# Side-chain recognition between a nanobody and SigE

The target is the ECF RNA polymerase sigma factor SigE from Parabacteroides.

Target sequence: MPAYHDNESDTDVLKDFSEILFSNEETIPSPETEYLRSLVWTELEIALAELPPEQQEIFELTELDGILVKEISKTTGVSVNTLLSRKHYAVEHLRKRLAGLYQDILYS

Starting nanobody, numbered sequentially: QVQLVESGGGLVQAGGSLRLSCAASGFDFSTYIMAWYRQAPGKEREWVAAIGGRSGQTKYADSVKGRFTISRDNAKNTVYLQMNSLKPEDTAVYYCYVLLRNDYWGQGTQVTVSA

A model of the two together, with the target as the first chain:
């Protein structure tokens, strides 16, 4: 899952969490790995539910389901610029909301 | 398996109304964008209306705006197209569509509007 790249001042929290959520690498599953993945999913779901429905929708469709913004624009009649704006605000909210969890993982 | 089944088409006089239904199964209906498209003989399939999943936001093609209403009932996994003030140029096969990673289409329902 590609990270949203329009804000360089913050840690790229979403990229790191996408590696946790969607990693299918050689690592042997463990209770610790499963707990971390569950924790990240729980915080992501909570943070997404805080968004206006339009912003939650565009983030989920593009980042979780892999649907192209162009296809969403074509299907909905909503401009690409409007969809990208909604996604920008969703990504920024998620970075802020997940920043605390990221710090906890780093210092644990 | 994703399935979309349209119903409610038929023959109607100009100025009349029809309500199309599309019963959906095989995916989490409430979260995904649903749309109606139509295809008249010899023409390309054209977008008619869409409704968001979580957003519920509706949009319409200019040619149907004010006459058609898209809606959804998440309890019944069904999307509707209420078509009022029908014109002969609305004659087409109407297709239900869901936007997932792949395109999924219904088999279509014929709407014929006589002068």
């Amino acid at each position: 899952m590609p990270a949203y790249h329009d804000n360089e001042s913050d840690t790229d929290v979403l990229k790191d969490f996408s590696e946790i959520l969607f990693s299918n690498e050689e690592t042997i599953p463990s209770p610790e790995t499963e707990y971390l993945r569950s924790l990240v999913w729980t915080e992501l779901e909570i943070a997404l539910a805080e968004l206006p429905p339009e912003q939650q929708e565009i983030f989920e469709l593009t980042e979780l389901d892999g649907i192209l913004v162009k296809e969403i624009s074509k299907t909905t009649g909503v401009s690409v610029n409007t969809l990208l704006s909604r996604k920008h605000y969703a990504v920024e909210h998620l970075r802020k909301r997940l920043a605390g969890l990221y710090q906890d993982i780093l210092y644990s | 398996q994703v399935q979309l089944v349209e119903s409610g088409g038929g023959l109607v006089q100009a100025g009349g109304s029809l309500r199309l239904s599309c019963a959906a199964s095989g995916f989490d209906f409430s979260t995904y964008i649903m749309a109606w498209y139509r295809q008249a003989p010899g023409k390309e399939r054209e977008w008619v209306a869409a409704i968001g999943g979580r957003s519920g936001q509706t949009k319409y093609a200019d040619s149907v705006k004010g006459r058609f209403t898209i809606s959804r009932d998440n309890a019944k996994n069904t999307v509707y197209l209420q078509m009022n003030s029908l014109k002969p140029e609305d004659t087409a096969v109407y297709y239900c569509y869901v936007l997932l990673r792949n395109d999924y289409w219904g088999q279509g329902t014929q709407v014929t509007v006589s002068a």

All structures and binding effects described here are predicted rather than measured.

## 1. T31Y, A50P, R54L

Consider T31Y, A50P and R54L, which together are predicted to hurt binding severely. In the starting design, the first incumbent, binder T31 and A50 only graze the target, but R54 in CDR2 lies against target Q56 and forms a salt bridge with E60. Leucine cannot supply that charge, though the variant has no reliable model to show which mutation matters.

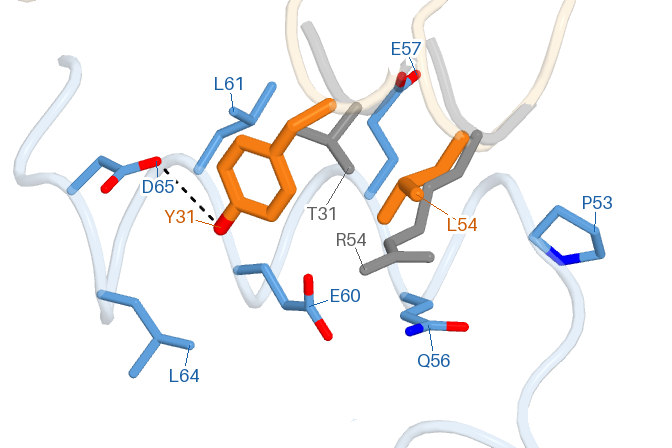
R54L and T31Y near target Q56, E57, E60 and L61, with old side chains gray, new ones orange and target residues blue. In every panel, a dashed line is a polar contact in that particular model; the text follows the consensus of the predictions, so the two can differ.

## 2. A50S, G52K

The A50S, G52K variant is predicted to bind far more weakly than the incumbent, and its placement is uncertain. Binder A50 sits by target T75 and T76, and G52 by target E57. Lysine could complement that glutamate, but may lack room where a glycine stood.

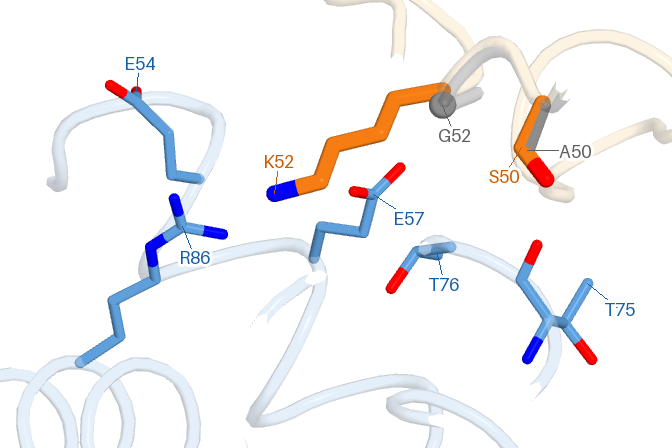
A50S and G52K, overlaid on the earlier pose, near target E57, T75 and T76.

## 3. R54Y, K59R

Next come R54Y and K59R, with binding predicted to be looser than the incumbent's. Binder Y54 keeps the backbone hydrogen bond to target E57 but trades the E60 salt bridge for a hydrogen bond. Binder R59 gains a bond to the target's G77 backbone, which may not repay the lost charge pair.

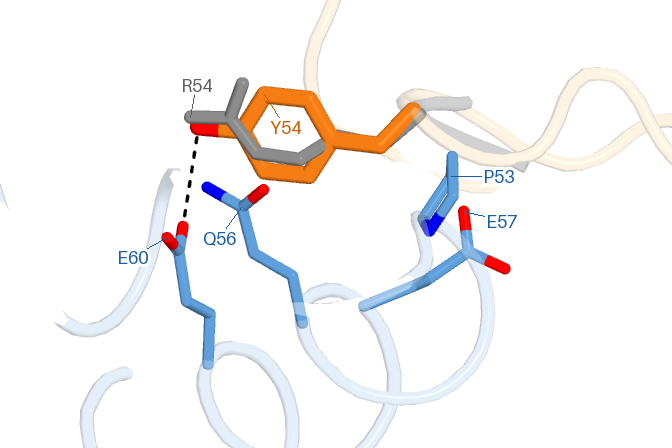
R54Y beside target Q56, E57 and E60.

## 4. T31S, L99V

With T31S and L99V in place, the binder is predicted to fall far short of the incumbent, and no dependable complex emerges. Binder T31 contributes little contact, whereas L99 in CDR3 nestles among target I67, E71, I72 and T75. The shorter valine plausibly underfills this partly hydrophobic patch.

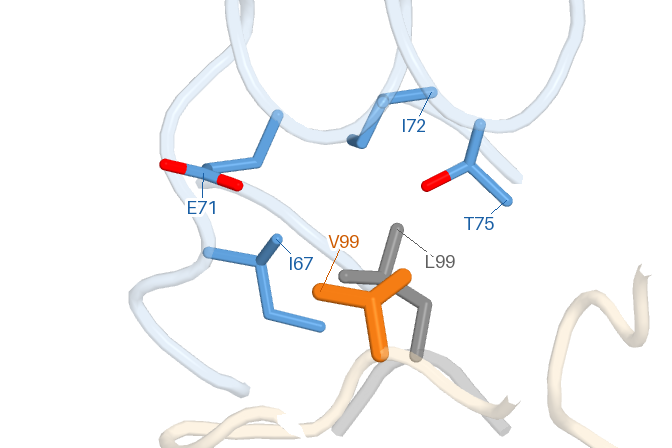
L99V among target I67, E71, I72 and T75.

## 5. Q57E, L100M

If the binder carries Q57E and L100M, it is expected to bind more strongly. At binder position 57, a hydrogen bond to target R86 becomes a salt bridge, the likeliest source of the gain. Binder M100 merely brushes target I67, as leucine did, and an unfavorable approach of binder D103 to target E71 also disappears. This variant becomes the incumbent.

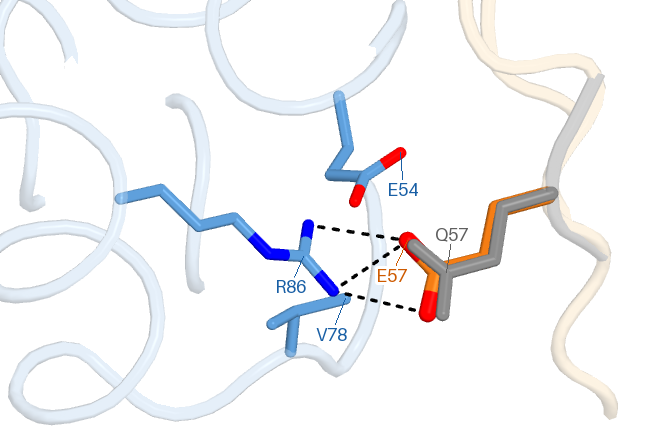
Q57E beside target E54, V78 and R86.

## 6. Y32D, A50L, G53R

Take Y32D, A50L and G53R, a combination predicted to damage binding badly. Binder Y32 in CDR1 rests on target L61 and hydrogen-bonds to D65, so aspartate would remove the ring and set acid against acid. The larger residues at binder positions 50 and 53 may add crowding, but the variant cannot be placed with confidence.

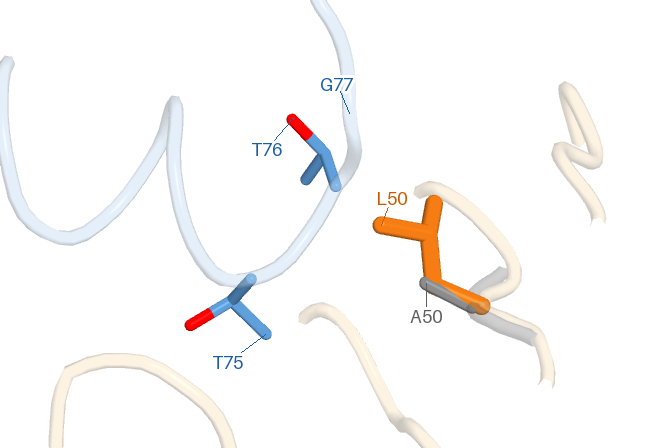
A50L, superimposed on the earlier pose, near target T75, T76 and G77.

## 7. Y32N, G53K, K59V

The Y32N, G53K, K59V variant is a much weaker binder than the incumbent in the predictions, with no trustworthy pose. It gives up the binder's Y32 ring, enlarges G53, whose backbone bonds to target E57, and shortens K59, which leans on target T76. Any of these could contribute.

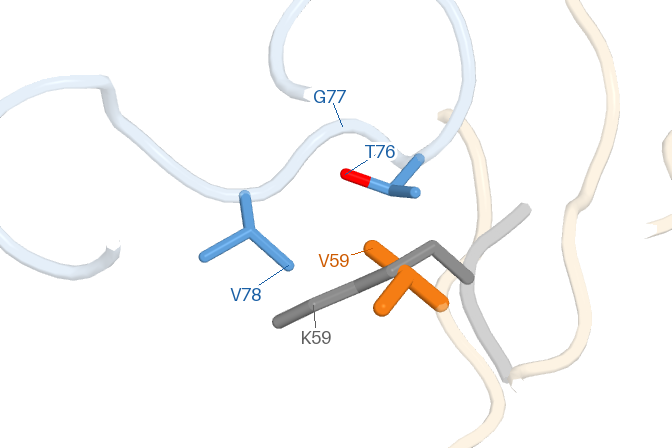
K59V near target T76, G77 and V78.

## 8. K59D, L99R

For K59D and L99R, the prediction is much looser binding, without a settled orientation. Binder position 59, beside target T76, reverses its charge. Arginine at binder position 99 could pair with target E71, but would also bring charge against I67 and I72, which probably prefer leucine.

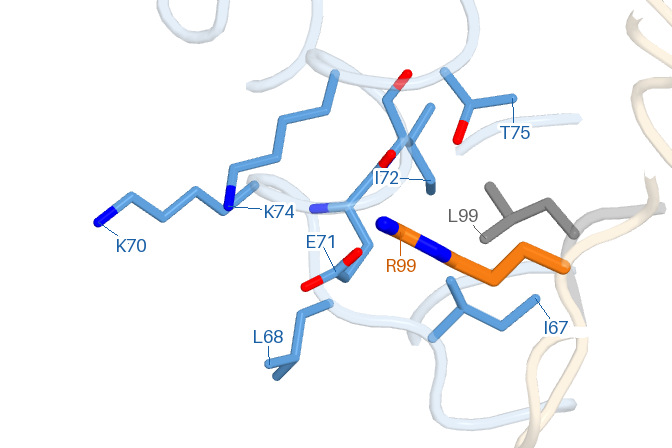
L99R, overlaid on the earlier pose, near target I67, E71, I72 and T75.

## 9. R54L, R101L

With R54L and R101L, the modelled binder greatly underperforms the incumbent. Binder R54 had paired with target E60, and R101 had bonded to the backbone of target D65. The pose now changes, putting L54 on target E43 and I46, and L101 on target Q103 and Y107. The arginines may therefore help fix the original orientation.

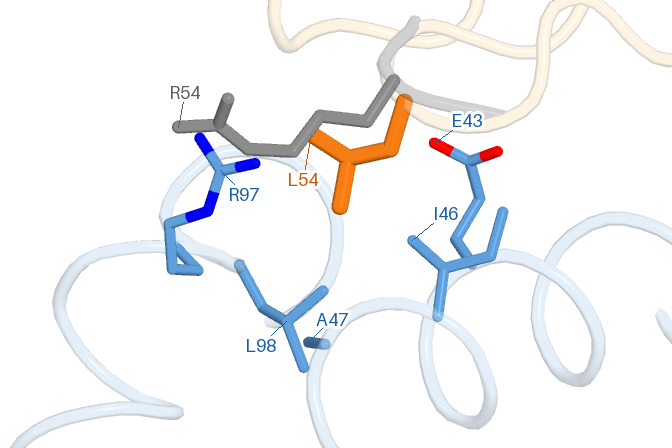
R54L near target E43 and I46, with the old binder laid onto the new pose.

## 10. T31S, E57L, D103N

Given T31S, E57L and D103N, the binder is expected to hold the target far less strongly. Binder S31 remains peripheral, and neither residue at binder position 103 makes lasting contact. Leucine at binder position 57, however, forfeits the salt bridge to target R86, adding support to the importance of that pair.

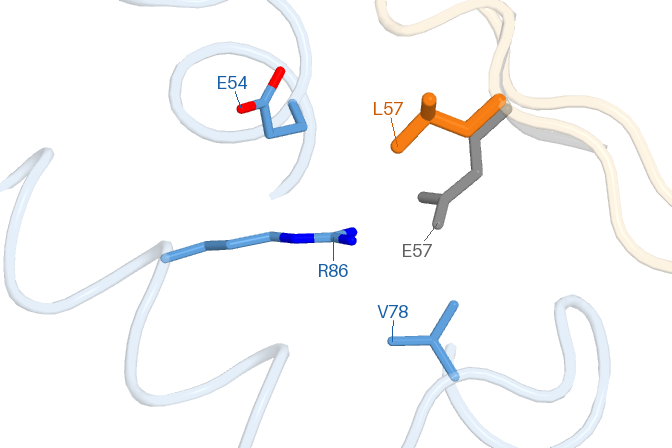
E57L beside target E54, V78 and R86.

## 11. T31I, K59N, D103G

Now consider T31I, K59N and D103G, which are predicted to help binding. Where lysine simply leaned on target T76, binder N59 hydrogen-bonds to the backbone of T76 and G77, a role that suits a short amide. Binder I33 gains packing on target I72, and framework W47 on T76 and G77. Binder I31 only skims the target and G103 makes no steady contact, so N59 is the plausible, though unisolated, cause. This variant becomes the incumbent.

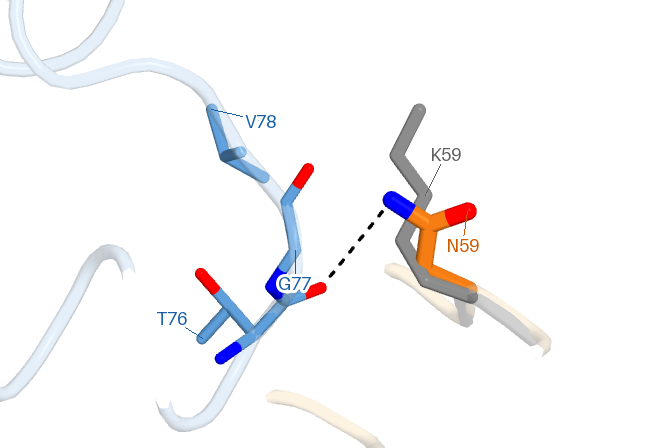
K59N beside target T76, G77 and V78.

## 12. I31K, Y97D

The I31K, Y97D variant is predicted to bind more weakly than the incumbent. Binder K31 approaches target E57 and E60 without forming a salt bridge, and D97 loses tyrosine's packing on target T75. The recently gained contacts of binder I33 and W47 also vanish, suggesting that the ring helps seat this side of the interface.

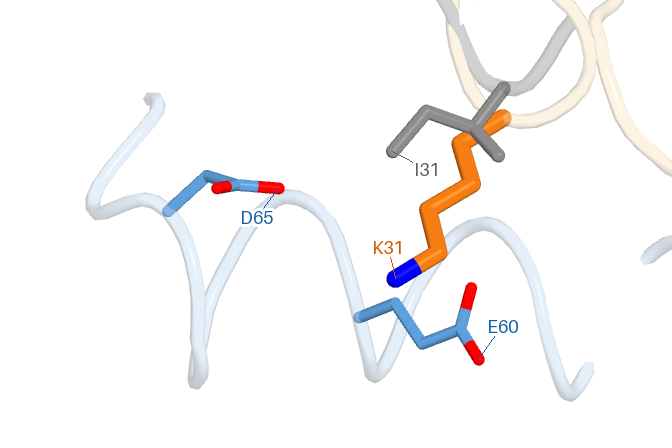
I31K near target E60 and D65.

## 13. Y32L, I33L, G52L

Next are Y32L, I33L and G52L, computed to bind far more loosely. Binder L33 preserves isoleucine's contacts, but L32 loses tyrosine's hold on target L61 and D65. Binder L52 presses on target E57 and T76, while binder S55 loses its backbone bond to that glutamate. The added packing apparently cannot offset these losses.

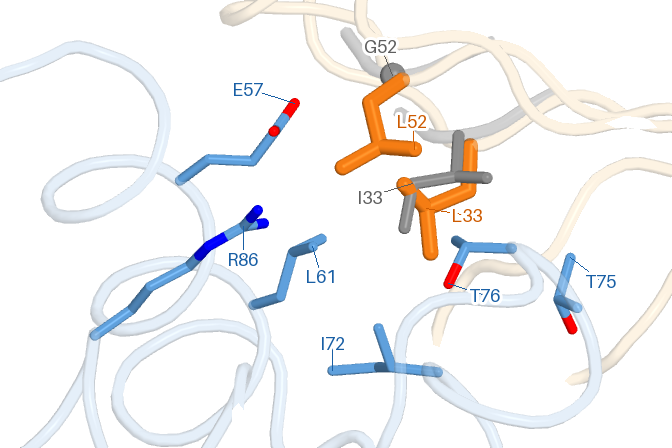
I33L and G52L near target E57, L61, I72 and T76.

## 14. A50N, G52R, S55F

With A50N, G52R and S55F in place, predicted binding falls far below the incumbent's, and no clear pose is found. Three small CDR2 residues grow at once: A50 against target T76, and G52 and S55 beside target E57. Crowding is plausible, and phenylalanine lacks the hydroxyl with which serine bonds to that glutamate.

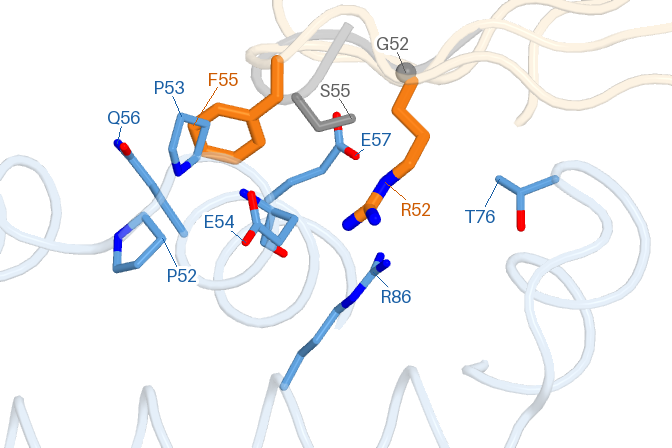
S55F and G52R, superimposed on the earlier pose, near target E54, E57 and T76.

## 15. I33T, Y97N, R101K

If the binder takes I33T, Y97N and R101K, it is expected to bind less strongly. Binder T33 lacks isoleucine's packing on target L61, I72 and T76, N97 only grazes target T75, and K101 drops the bond to the target's D65 backbone. Binder Y32 also disengages. New packing by binder N59 and L99 seems insufficient compensation.

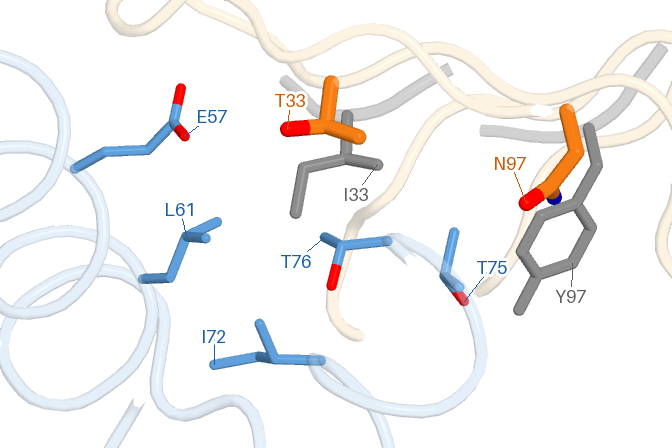
I33T and Y97N near target L61, I72, T75 and T76.

## 16. G53M, R54K, L99V

Finally among the listed CDR2 and CDR3 changes here comes L99V, joining G53M and R54K in a set predicted to hurt binding greatly. Binder M53 and K54 retain their backbone bonds to target E57, and the E60 salt bridge survives. Binder V99, however, scarcely reaches the leucine's patch, and Y32 loses target L61 and D65. Keeping the charge pair is apparently not enough.

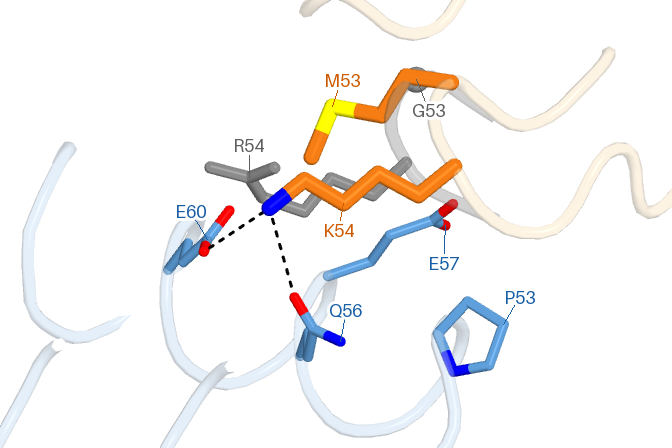
R54K and G53M beside target Q56, E57 and E60.

## 17. G53A, S55Q

The G53A, S55Q variant is predicted to be far weaker than the incumbent. Binder A53 keeps its backbone bond to target E57, but Q55 loses both of serine's bonds to that residue and rests on target P53. Binder Y32 also loses its hydrogen bond to target D65, suggesting that changes in this loop spread across the interface.

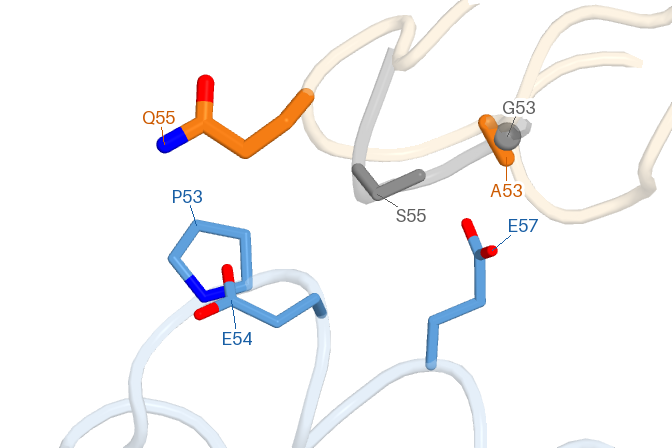
S55Q and G53A beside target P53, E54 and E57.

## What SigE wants from a binder

The best design is variant 11, which carries T31I, Q57E, K59N, L100M and D103G. It is predicted to bind far better than the start, through a confidently modelled interface.

Final sequence: QVQLVESGGGLVQAGGSLRLSCAASGFDFSIYIMAWYRQAPGKEREWVAAIGGRSGETNYADSVKGRFTISRDNAKNTVYLQMNSLKPEDTAVYYCYVLMRNGYWGQGTQVTVSA

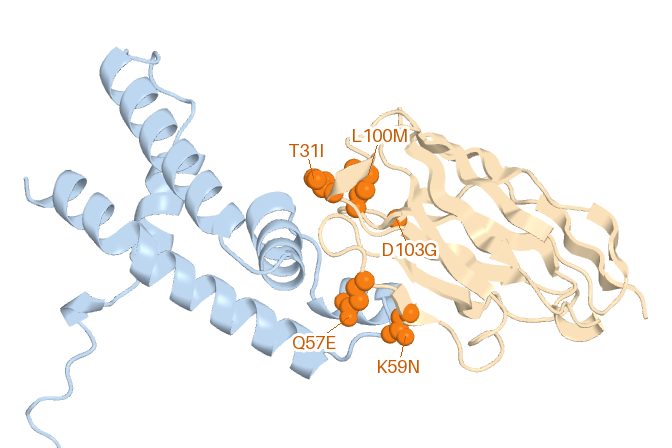
The final complex, with the target pale blue, the binder pale orange and side chains that differ from the start as orange spheres.

The predictions favor complementary charges in CDR2, with binder R54 against target E60 and binder E57 against target R86. They also favor a compact loop in which binder G53, R54 and S55 hydrogen-bond to target E57. The target's exposed backbone suits donors: binder W47 at T75, N59 at T76 and G77, and R101 at D65.

Packing is best served by binder Y32 on target L61 and D65, I33 on L61, I72 and T76, Y97 on T75, and a full-length leucine at binder position 99 against target I67 and I72. Binder positions 31, 100 and 103 make little direct contact.

The predictions disfavor enlarging binder A50, G52, G53 or S55, removing either salt bridge, or trimming the packing residues. Because every variant combines mutations, these preferences for individual positions remain inferences.